Target, an S24 family peptidase from Vibrio tasmaniensis (possibly a single domain of it): MHKQYLSMNFFPITVDASITNFESPALDYAESNISIDELLIDDPNSMFFVRVSGDSMQGLRIFESDILVVNRKRLPEHLSIVVANYNGAFVVKRLNRHIPALVSIDYFGRESVVPITEDDTLQIEGVVTSTIRALVPEGFRL

Starting binder, a nanobody of 114 residues: DVQLQESGGGLVQAGGSLRLSCAASGSLYRLFKVGWWRQAPGKEREFVARIILGVLIKLADSVKGRFTISIDSAENTLALQMNRLKPEDTAVYYCFAKGLTKYWGQGTQVTVSS

Backbone model:
Amino acid sequence: MHKQYLSMNFFPITVDASITNFESPALDYAESNISIDELLIDDPNSMFFVRVSGDSMQGLRIFESDILVVNRKRLPEHLSIVVANYNGAFVVKRLNRHIPALVSIDYFGRESVVPITEDDTLQIEGVVTSTIRALVPEGFRL
Amino acid sequence: DVQLQESGGGLVQAGGSLRLSCAASGSLYRLFKVGWWRQAPGKEREFVARIILGVLIKLADSVKGRFTISIDSAENTLALQMNRLKPEDTAVYYCFAKGLTKYWGQGTQVTVSS
Repeated sequence: MHKQYLSMNFFPITVDASITNFESPALDYAESNISIDELLIDDPNSMFFVRVSGDSMQGLRIFESDILVVNRKRLPEHLSIVVANYNGAFVVKRLNRHIPALVSIDYFGRESVVPITEDDTLQIEGVVTSTIRALVPEGFRL
Repeated sequence: DVQLQESGGGLVQAGGSLRLSCAASGSLYRLFKVGWWRQAPGKEREFVARIILGVLIKLADSVKGRFTISIDSAENTLALQMNRLKPEDTAVYYCFAKGLTKYWGQGTQVTVSS
């Protein structure tokens, strides 16, 4: 029996992340409802989640223990962030379709470019459309 | 598991054209390499053309300038456009894909009459 997704309040206001330019907030907003599934999931039959291990993609704001939302039907275009099986290892990388290559970008903006050769094995499992990150110390229990 | 099904083979006169299609059960753009090989009677299977990641095209020297390989993303099919066909192009043409493993279609017969 399928469980209904929770519909939760969405407040379409912008919060100010800057302290140094603080202004009194305008309190004119409208309440609405949102479901995480409606926000993130186009087609649940074509999509899946993976958990990130490692830190090689922090320059693209993908961090250890993030949950990636992956779409199998989306075309992996140039610069897509993809989940792929590369020579037997599952990786998350940015796709350069022209070299061709798999690219990682670390926290300091340093690129690692791994050209894909005729002898490699590669299967793109899907295109990453979103990342979900827990900001509480206990993280996600998966 | 990827399943490949060829179509478009047949009999054609020398100098003519033929378009082969290969339907795949999964997205062709997800596969590292897709292409065409052919086997003439009494010969080993030989390379014809391939595309890596939908972009990097290679053709065998014997077909350069006459054959064009492409992917139709809307139909999720791999195509081989064969122009100025010669009797030596007569063969069974196989759709080929490589991801984690190699996948082959059943083949489609192309016969070029002189």

The site combines strand residues of the target, including Pro100 and Leu122 to Ile124, with loops carrying Leu75, Pro76, Arg97, His98 and Ile116 to Thr121. At the start, the binder's CDR1 forms backbone hydrogen bonds with target Leu122 and Ile124, its CDR2 rests on Arg97 and Pro100, and its CDR3 touches Asn85 and Gln123. Binder Lys33 and Arg50 form salt bridges with target Glu118.

Every structure here, and every gain, loss or tie, is computed rather than measured. Each mutant is compared with the reference, meaning the best design so far. Residues are numbered sequentially along each chain, not by an antibody scheme.

## Histidine at 56

Tighter or looser binding after Leu56→His?

Prediction: Tighter. In the binder's CDR2, Leu56 only packs against target Pro100. Histidine keeps that contact, adds packing on His98 and hydrogen-bonds to the backbone of Arg97 and His98. A polar side chain may suit this stretch of accessible backbone better than a pure hydrocarbon does. The mutant becomes the reference.

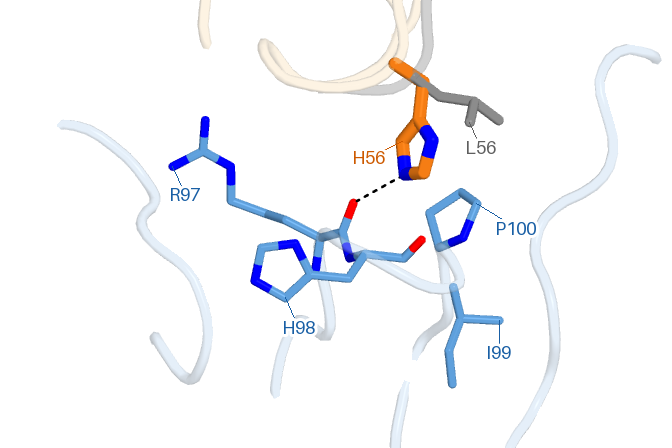
Leu56→His beside target Arg97, His98 and Pro100, with the old side chain gray, the new one orange and target residues blue. The close-ups each come from a single predicted structure, whose polar contacts are dashed; the discussion ignores those that don't recur across predictions.

## Tyrosine at 53

Is binding lost with Leu53→Tyr?

Prediction: Yes, it declines. Leu53, also in CDR2, packs on target Pro100 and Leu122 while its backbone hydrogen-bonds to Arg97. The mutant has no reliable modelled placement, so its contacts are unknown. Perhaps a rigid ring with a polar tip fits this hydrophobic spot less well than leucine. Leu53 stays.

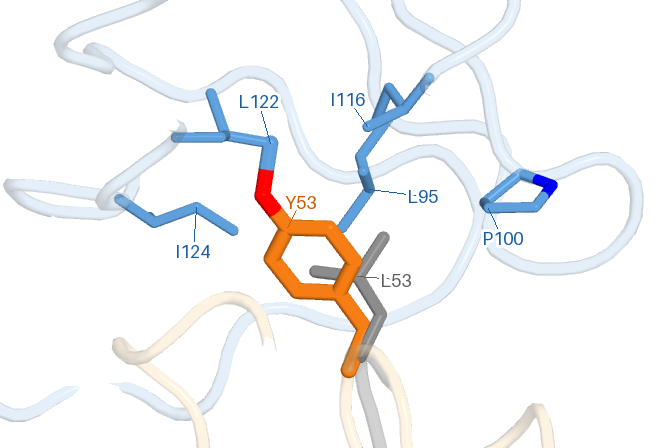
Leu53→Tyr with target Leu95, Pro100, Ile116 and Leu122.

## Lysine at 50

Could you check whether Arg50→Lys gives the target a stronger partner than the reference?

Prediction: No, a weaker one. Either residue at this CDR2 position forms a salt bridge with target Glu118. Elsewhere, binder Tyr29 gains a backbone hydrogen bond to Arg97 and Val55 packs on His98, but His56 loses its bond to the Arg97 backbone. Arginine's broad guanidinium group may hold the carboxylate in a better geometry, though the contacts don't settle this. Arg50 is kept.

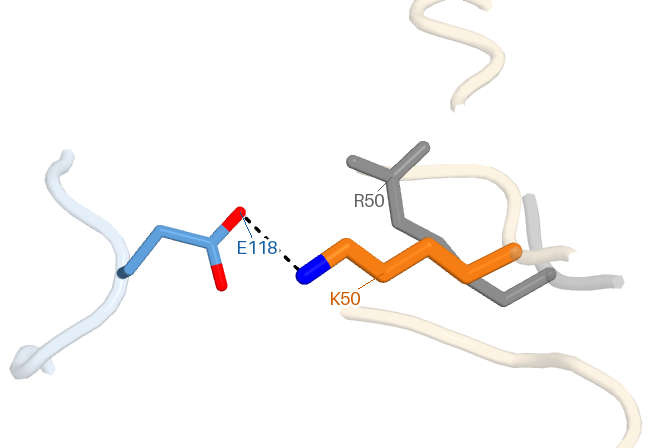
Arg50→Lys next to target Glu118.

## Threonine at 56

How does His56→Thr fare against the reference?

Prediction: About equally. The shorter threonine only grazes target Arg97 and His98, giving up histidine's hydrogen bonds and packing. The contacts don't explain the tie, and it cautions against crediting those particular bonds for histidine's advantage over leucine. His56 remains.

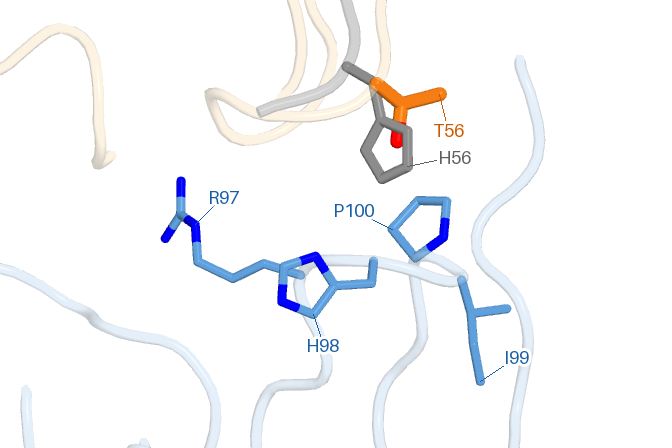
His56→Thr alongside target Arg97, His98 and Pro100.

## Valine at 52

Does Ile52→Val tighten or loosen binding?

Prediction: It loosens it. Ile52, in CDR2, makes only glancing contact with target Glu118, and the valine mutant cannot be placed with confidence. So faint a contact hardly accounts for the decline, although the position may need nonpolar bulk that valine lacks. The reference is unchanged.

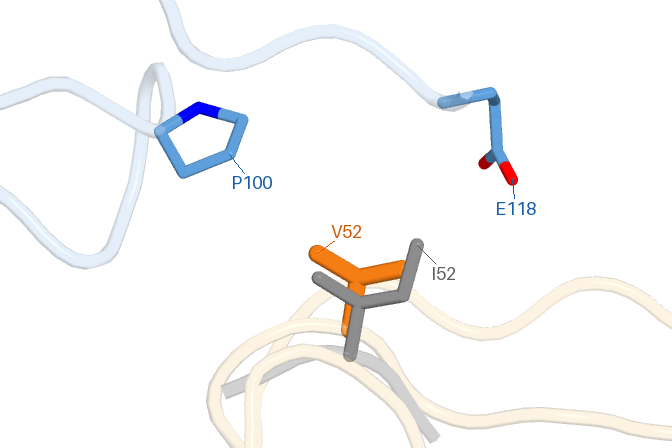
Ile52→Val near target Pro100 and Glu118.

## Tyrosine at 55

Does Val55→Tyr cost any binding?

Prediction: No, it is preserved. Val55 in CDR2 packs on target Arg97, whereas tyrosine packs on neighboring His98. Binder Tyr29 also picks up a backbone hydrogen bond to Arg97. The position seems to accept a larger side chain, trading one packing partner for another. With no clear gain, Val55 stays.

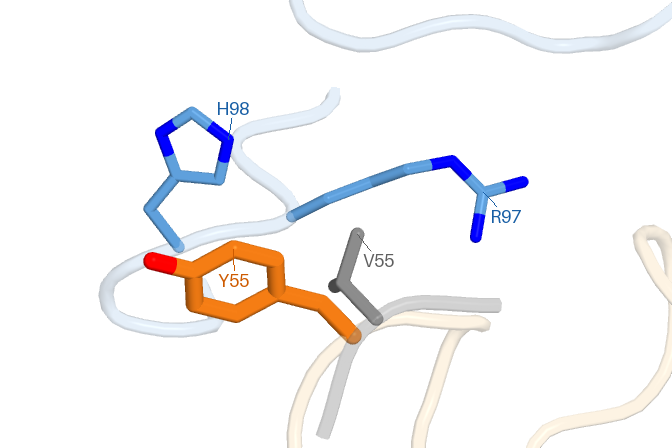
Val55→Tyr beside target Arg97 and His98.

## Threonine at 99

Does Gly99→Thr make the binder a stronger partner?

Prediction: No, an equivalent one. Gly99 in CDR3 only brushes target Thr121, Leu122 and Gln123. Threonine forms a backbone-to-backbone hydrogen bond with Leu122, and both packs on and hydrogen-bonds to Gln123. Meanwhile, binder Phe32 loses its packing on Glu118. The gains may be offset by that loss or by giving up glycine's flexibility. Gly99 is retained.

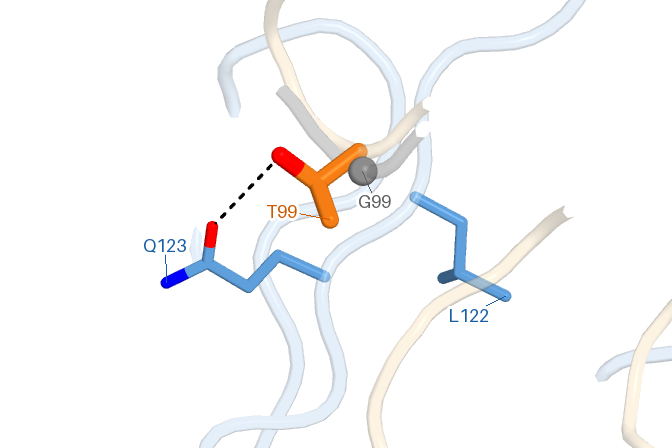
Gly99→Thr with target Leu122 and Gln123.

## Asparagine at 30, methionine at 32

How does Arg30→Asn + Phe32→Met compare with the reference?

Prediction: It fares better. Both positions lie in CDR1. Asn30 keeps arginine's backbone pairing and packing with target Ile124, but gives up a further hydrogen bond to that residue's backbone and a salt bridge with Glu125. Met32 packs on Ile116 and Leu122 as phenylalanine does, leaves Glu118, and pairs its backbone with that of Leu122. Binder Tyr29 gains packing on Arg97 and a backbone hydrogen bond to it.

Flexible methionine may settle more easily against the hydrophobic residues. Asparagine also removes a positive charge that lies near target Arg72 in the starting design. Neither mutation is tested alone, so the credit belongs to the pair, and both enter the reference.

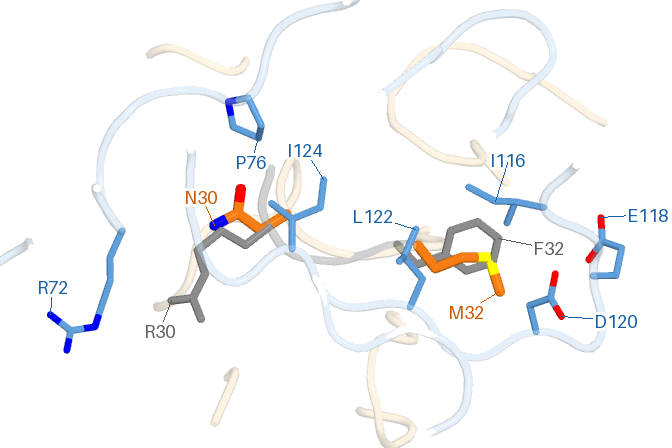
Arg30→Asn + Phe32→Met among target Arg72, Ile116, Glu118, Leu122 and Ile124.

## Phenylalanine at 52

Is binding tighter or looser with Ile52→Phe?

Prediction: Much tighter. In the current reference, Ile52 packs only on target Glu118. Phenylalanine spans Pro100, Ile116, Thr117 and Glu118. Around it, binder Met32 gains packing on Asp120 and Thr121, and Leu100 gains a backbone hydrogen bond to Gln123. Binder Tyr29 stops packing on Arg97, as does Leu53 on Leu122.

The large nonpolar ring probably covers surface that isoleucine cannot reach, which would also fit the decline with the smaller valine. Phe52 is carried forward.

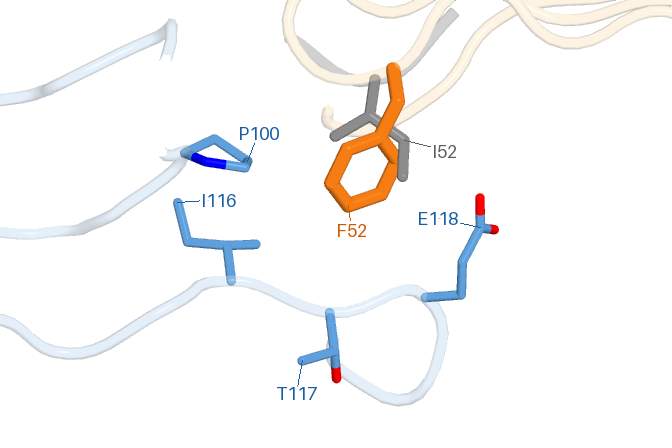
Ile52→Phe with target Pro100, Ile116, Thr117 and Glu118.

## Asparagine at 50, leucine at 99

Is binding lost with Arg50→Asn + Gly99→Leu?

Prediction: Yes, it falls sharply, and no dependable pose emerges. Neutral asparagine cannot reproduce the salt bridge from Arg50 to target Glu118. Leucine adds bulk where Gly99 lies lightly against Thr121 to Gln123. Lost charge pairing, crowding or both could be responsible, and this mutant cannot separate them. Neither mutation is kept.

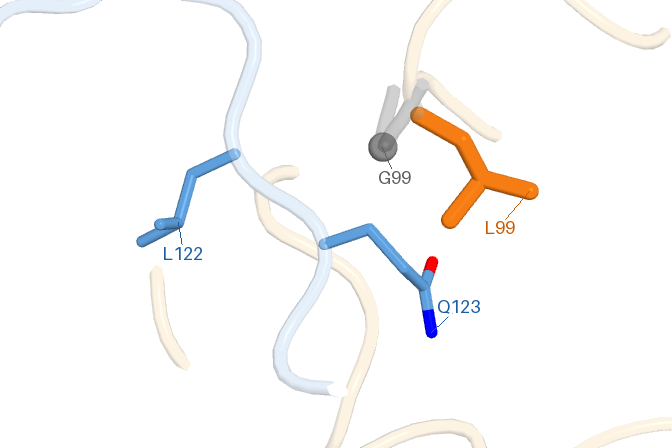
Gly99→Leu, one of this mutant's two mutations, beside target Leu122 and Gln123.

## Lysine at 53, leucine at 56

Would Leu53→Lys + His56→Leu give the target a stronger partner?

Prediction: No, a far weaker one, with no trustworthy placement. In the reference, Leu53 packs on target Pro100 and Ile116, a nonpolar setting that likely disfavors a charge. Leucine at 56 cannot make histidine's side-chain hydrogen bonds, and it undoes an earlier gain. Either mutation could contribute, and the reference stands.

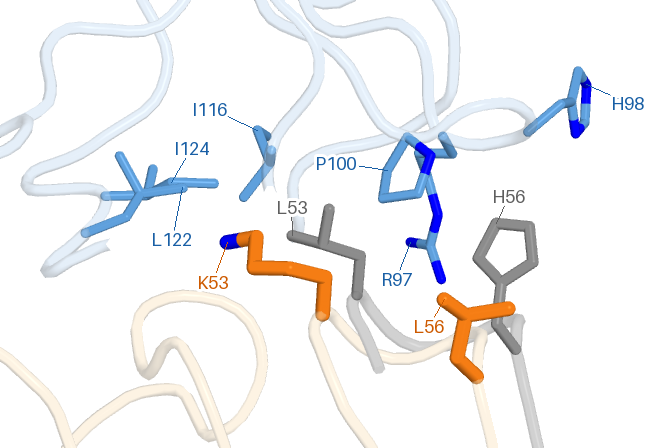
Leu53→Lys + His56→Leu with target Arg97, His98, Pro100 and Ile116.

## Proline at 99

How does Gly99→Pro fare?

Prediction: Far worse. Proline makes more contact than glycine, with a backbone hydrogen bond to target Leu122 and packing on Gln123. Its CDR3 neighbors lose out, however: Lys98 no longer hydrogen-bonds to the Asp120 backbone, and Leu100 loses its backbone bond to Gln123. Since threonine is tolerated here, the likely problem is proline's rigid ring reshaping the loop. Gly99 stays.

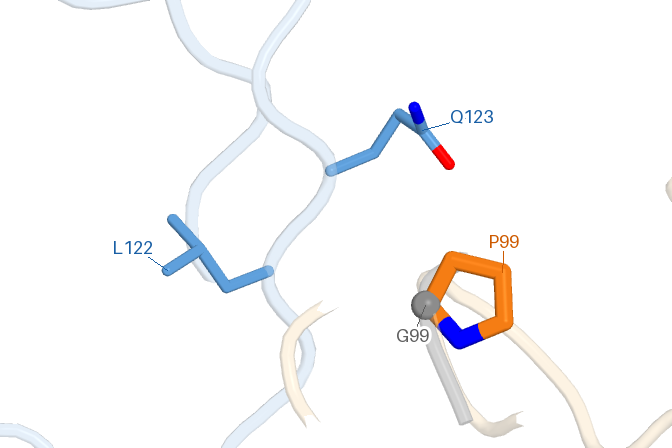
Gly99→Pro next to target Leu122 and Gln123.

## Histidine at 52

Tighter or looser binding after Phe52→His?

Prediction: Much looser. Histidine only skims target Pro100, Ile116, Thr117 and Glu118, all of which phenylalanine packs against. Binder Met32 gains packing on Glu118, but this does not compensate. An aromatic ring alone seems insufficient, as histidine's is smaller and more polar. Phe52 is retained.

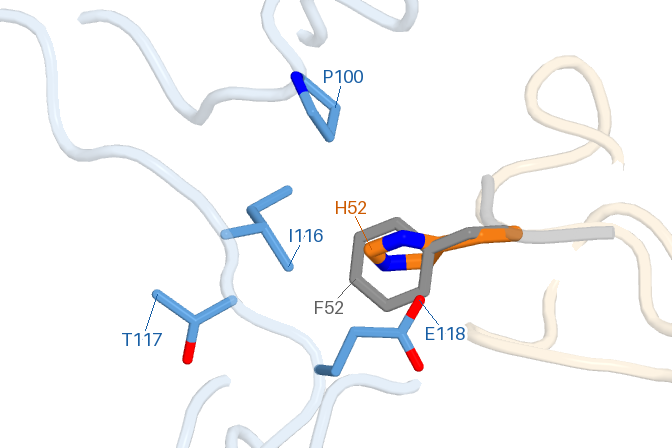
Phe52→His facing target Pro100, Ile116, Thr117 and Glu118.

## Alanine at 55

Does binding suffer with Val55→Ala?

Prediction: Yes, it declines. Val55 now packs on both target Arg97 and His98, while alanine scarcely reaches Arg97. Taken with the tie for tyrosine, this suggests that the position needs enough side chain to rest on the loop, with little reward for more. Val55 remains.

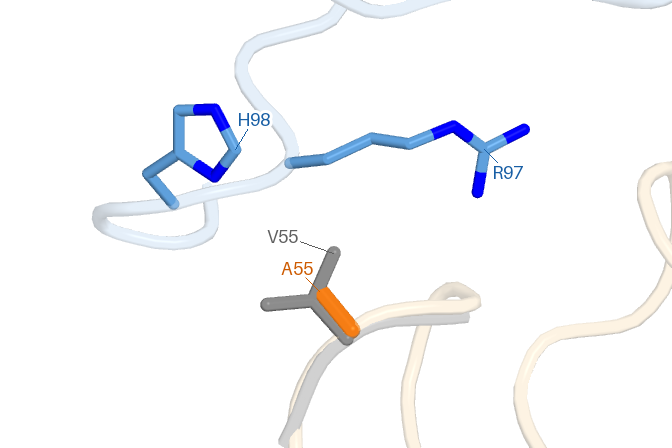
Val55→Ala beside target Arg97 and His98.

## Glycine at 30

Could you check whether Asn30→Gly makes a stronger partner?

Prediction: No, a weaker one. Glycine keeps the backbone pairing with target Ile124 but loses asparagine's packing on it, while binder Tyr29 regains packing on Arg97. The missing side-chain contact, or a floppier CDR1, may explain the decline. Asn30 is kept.

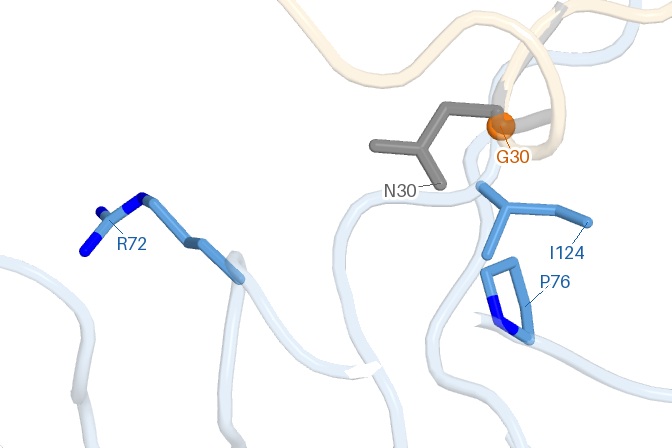
Asn30→Gly near target Arg72, Pro76 and Ile124.

## Lysine at 53

How does Leu53→Lys fare on its own?

Prediction: Far worse, and the complex cannot be modelled with confidence. Leucine packs on target Pro100 and Ile116 and makes a backbone hydrogen bond to Arg97. Lysine would bring a positive charge to that hydrophobic patch, close to an already positive arginine, which is probably costly. This mutation suffices for a large drop even with His56 in place. Leu53 stays.

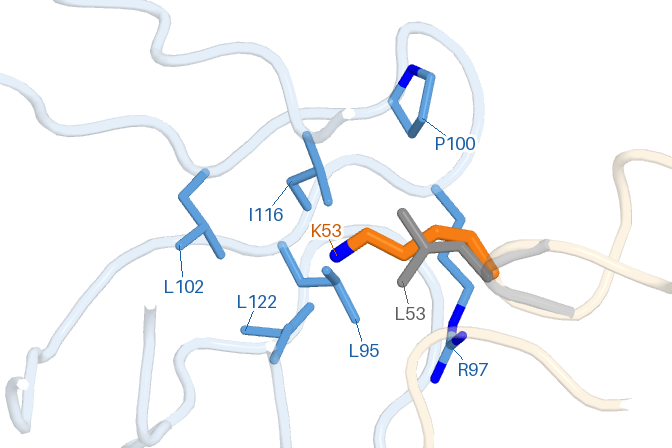
Leu53→Lys, laid onto the reference's pose, with target Arg97, Pro100, Ile116 and Leu122.

## The resulting design

The best design overall carries Arg30→Asn + Phe32→Met + Ile52→Phe + Leu56→His. It is predicted to bind far better than the starting nanobody, and its interface is modelled with confidence.

Final sequence: DVQLQESGGGLVQAGGSLRLSCAASGSLYNLMKVGWWRQAPGKEREFVARIFLGVHIKLADSVKGRFTISIDSAENTLALQMNRLKPEDTAVYYCFAKGLTKYWGQGTQVTVSS

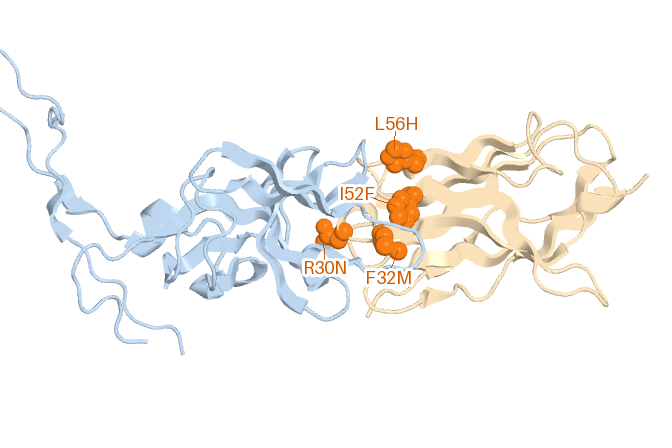
The whole final complex, with the target pale blue, the binder pale orange and the side chains that differ from the start as orange spheres.

## What this target wants

Above all, the predictions favor well-fitted nonpolar side chains over target Pro100, Ile116 and Leu122. Binder position 52 does best with the large hydrophobic ring of phenylalanine, and position 53 with leucine. Met32 covers the adjoining surface, though its benefit is seen only together with Asn30, which pairs with the Ile124 backbone and packs on that residue.

Around this core, they favor arginine at 50, which joins Lys33 in pairing with target Glu118. At the Arg97 and His98 loop, position 55 prefers more bulk than alanine, with valine and tyrosine about equal, and position 56 suits a polar residue such as histidine or threonine. Glycine or threonine works at 99. Binder Tyr29, Lys98 and Leu100 also contact the target, but are never varied.

The predictions argue against valine or histidine at 52, tyrosine or lysine at 53, lysine at 50, glycine at 30 and proline at 99. Extra contacts at a mutated position are not enough to expect tighter binding, especially when its neighbors lose theirs.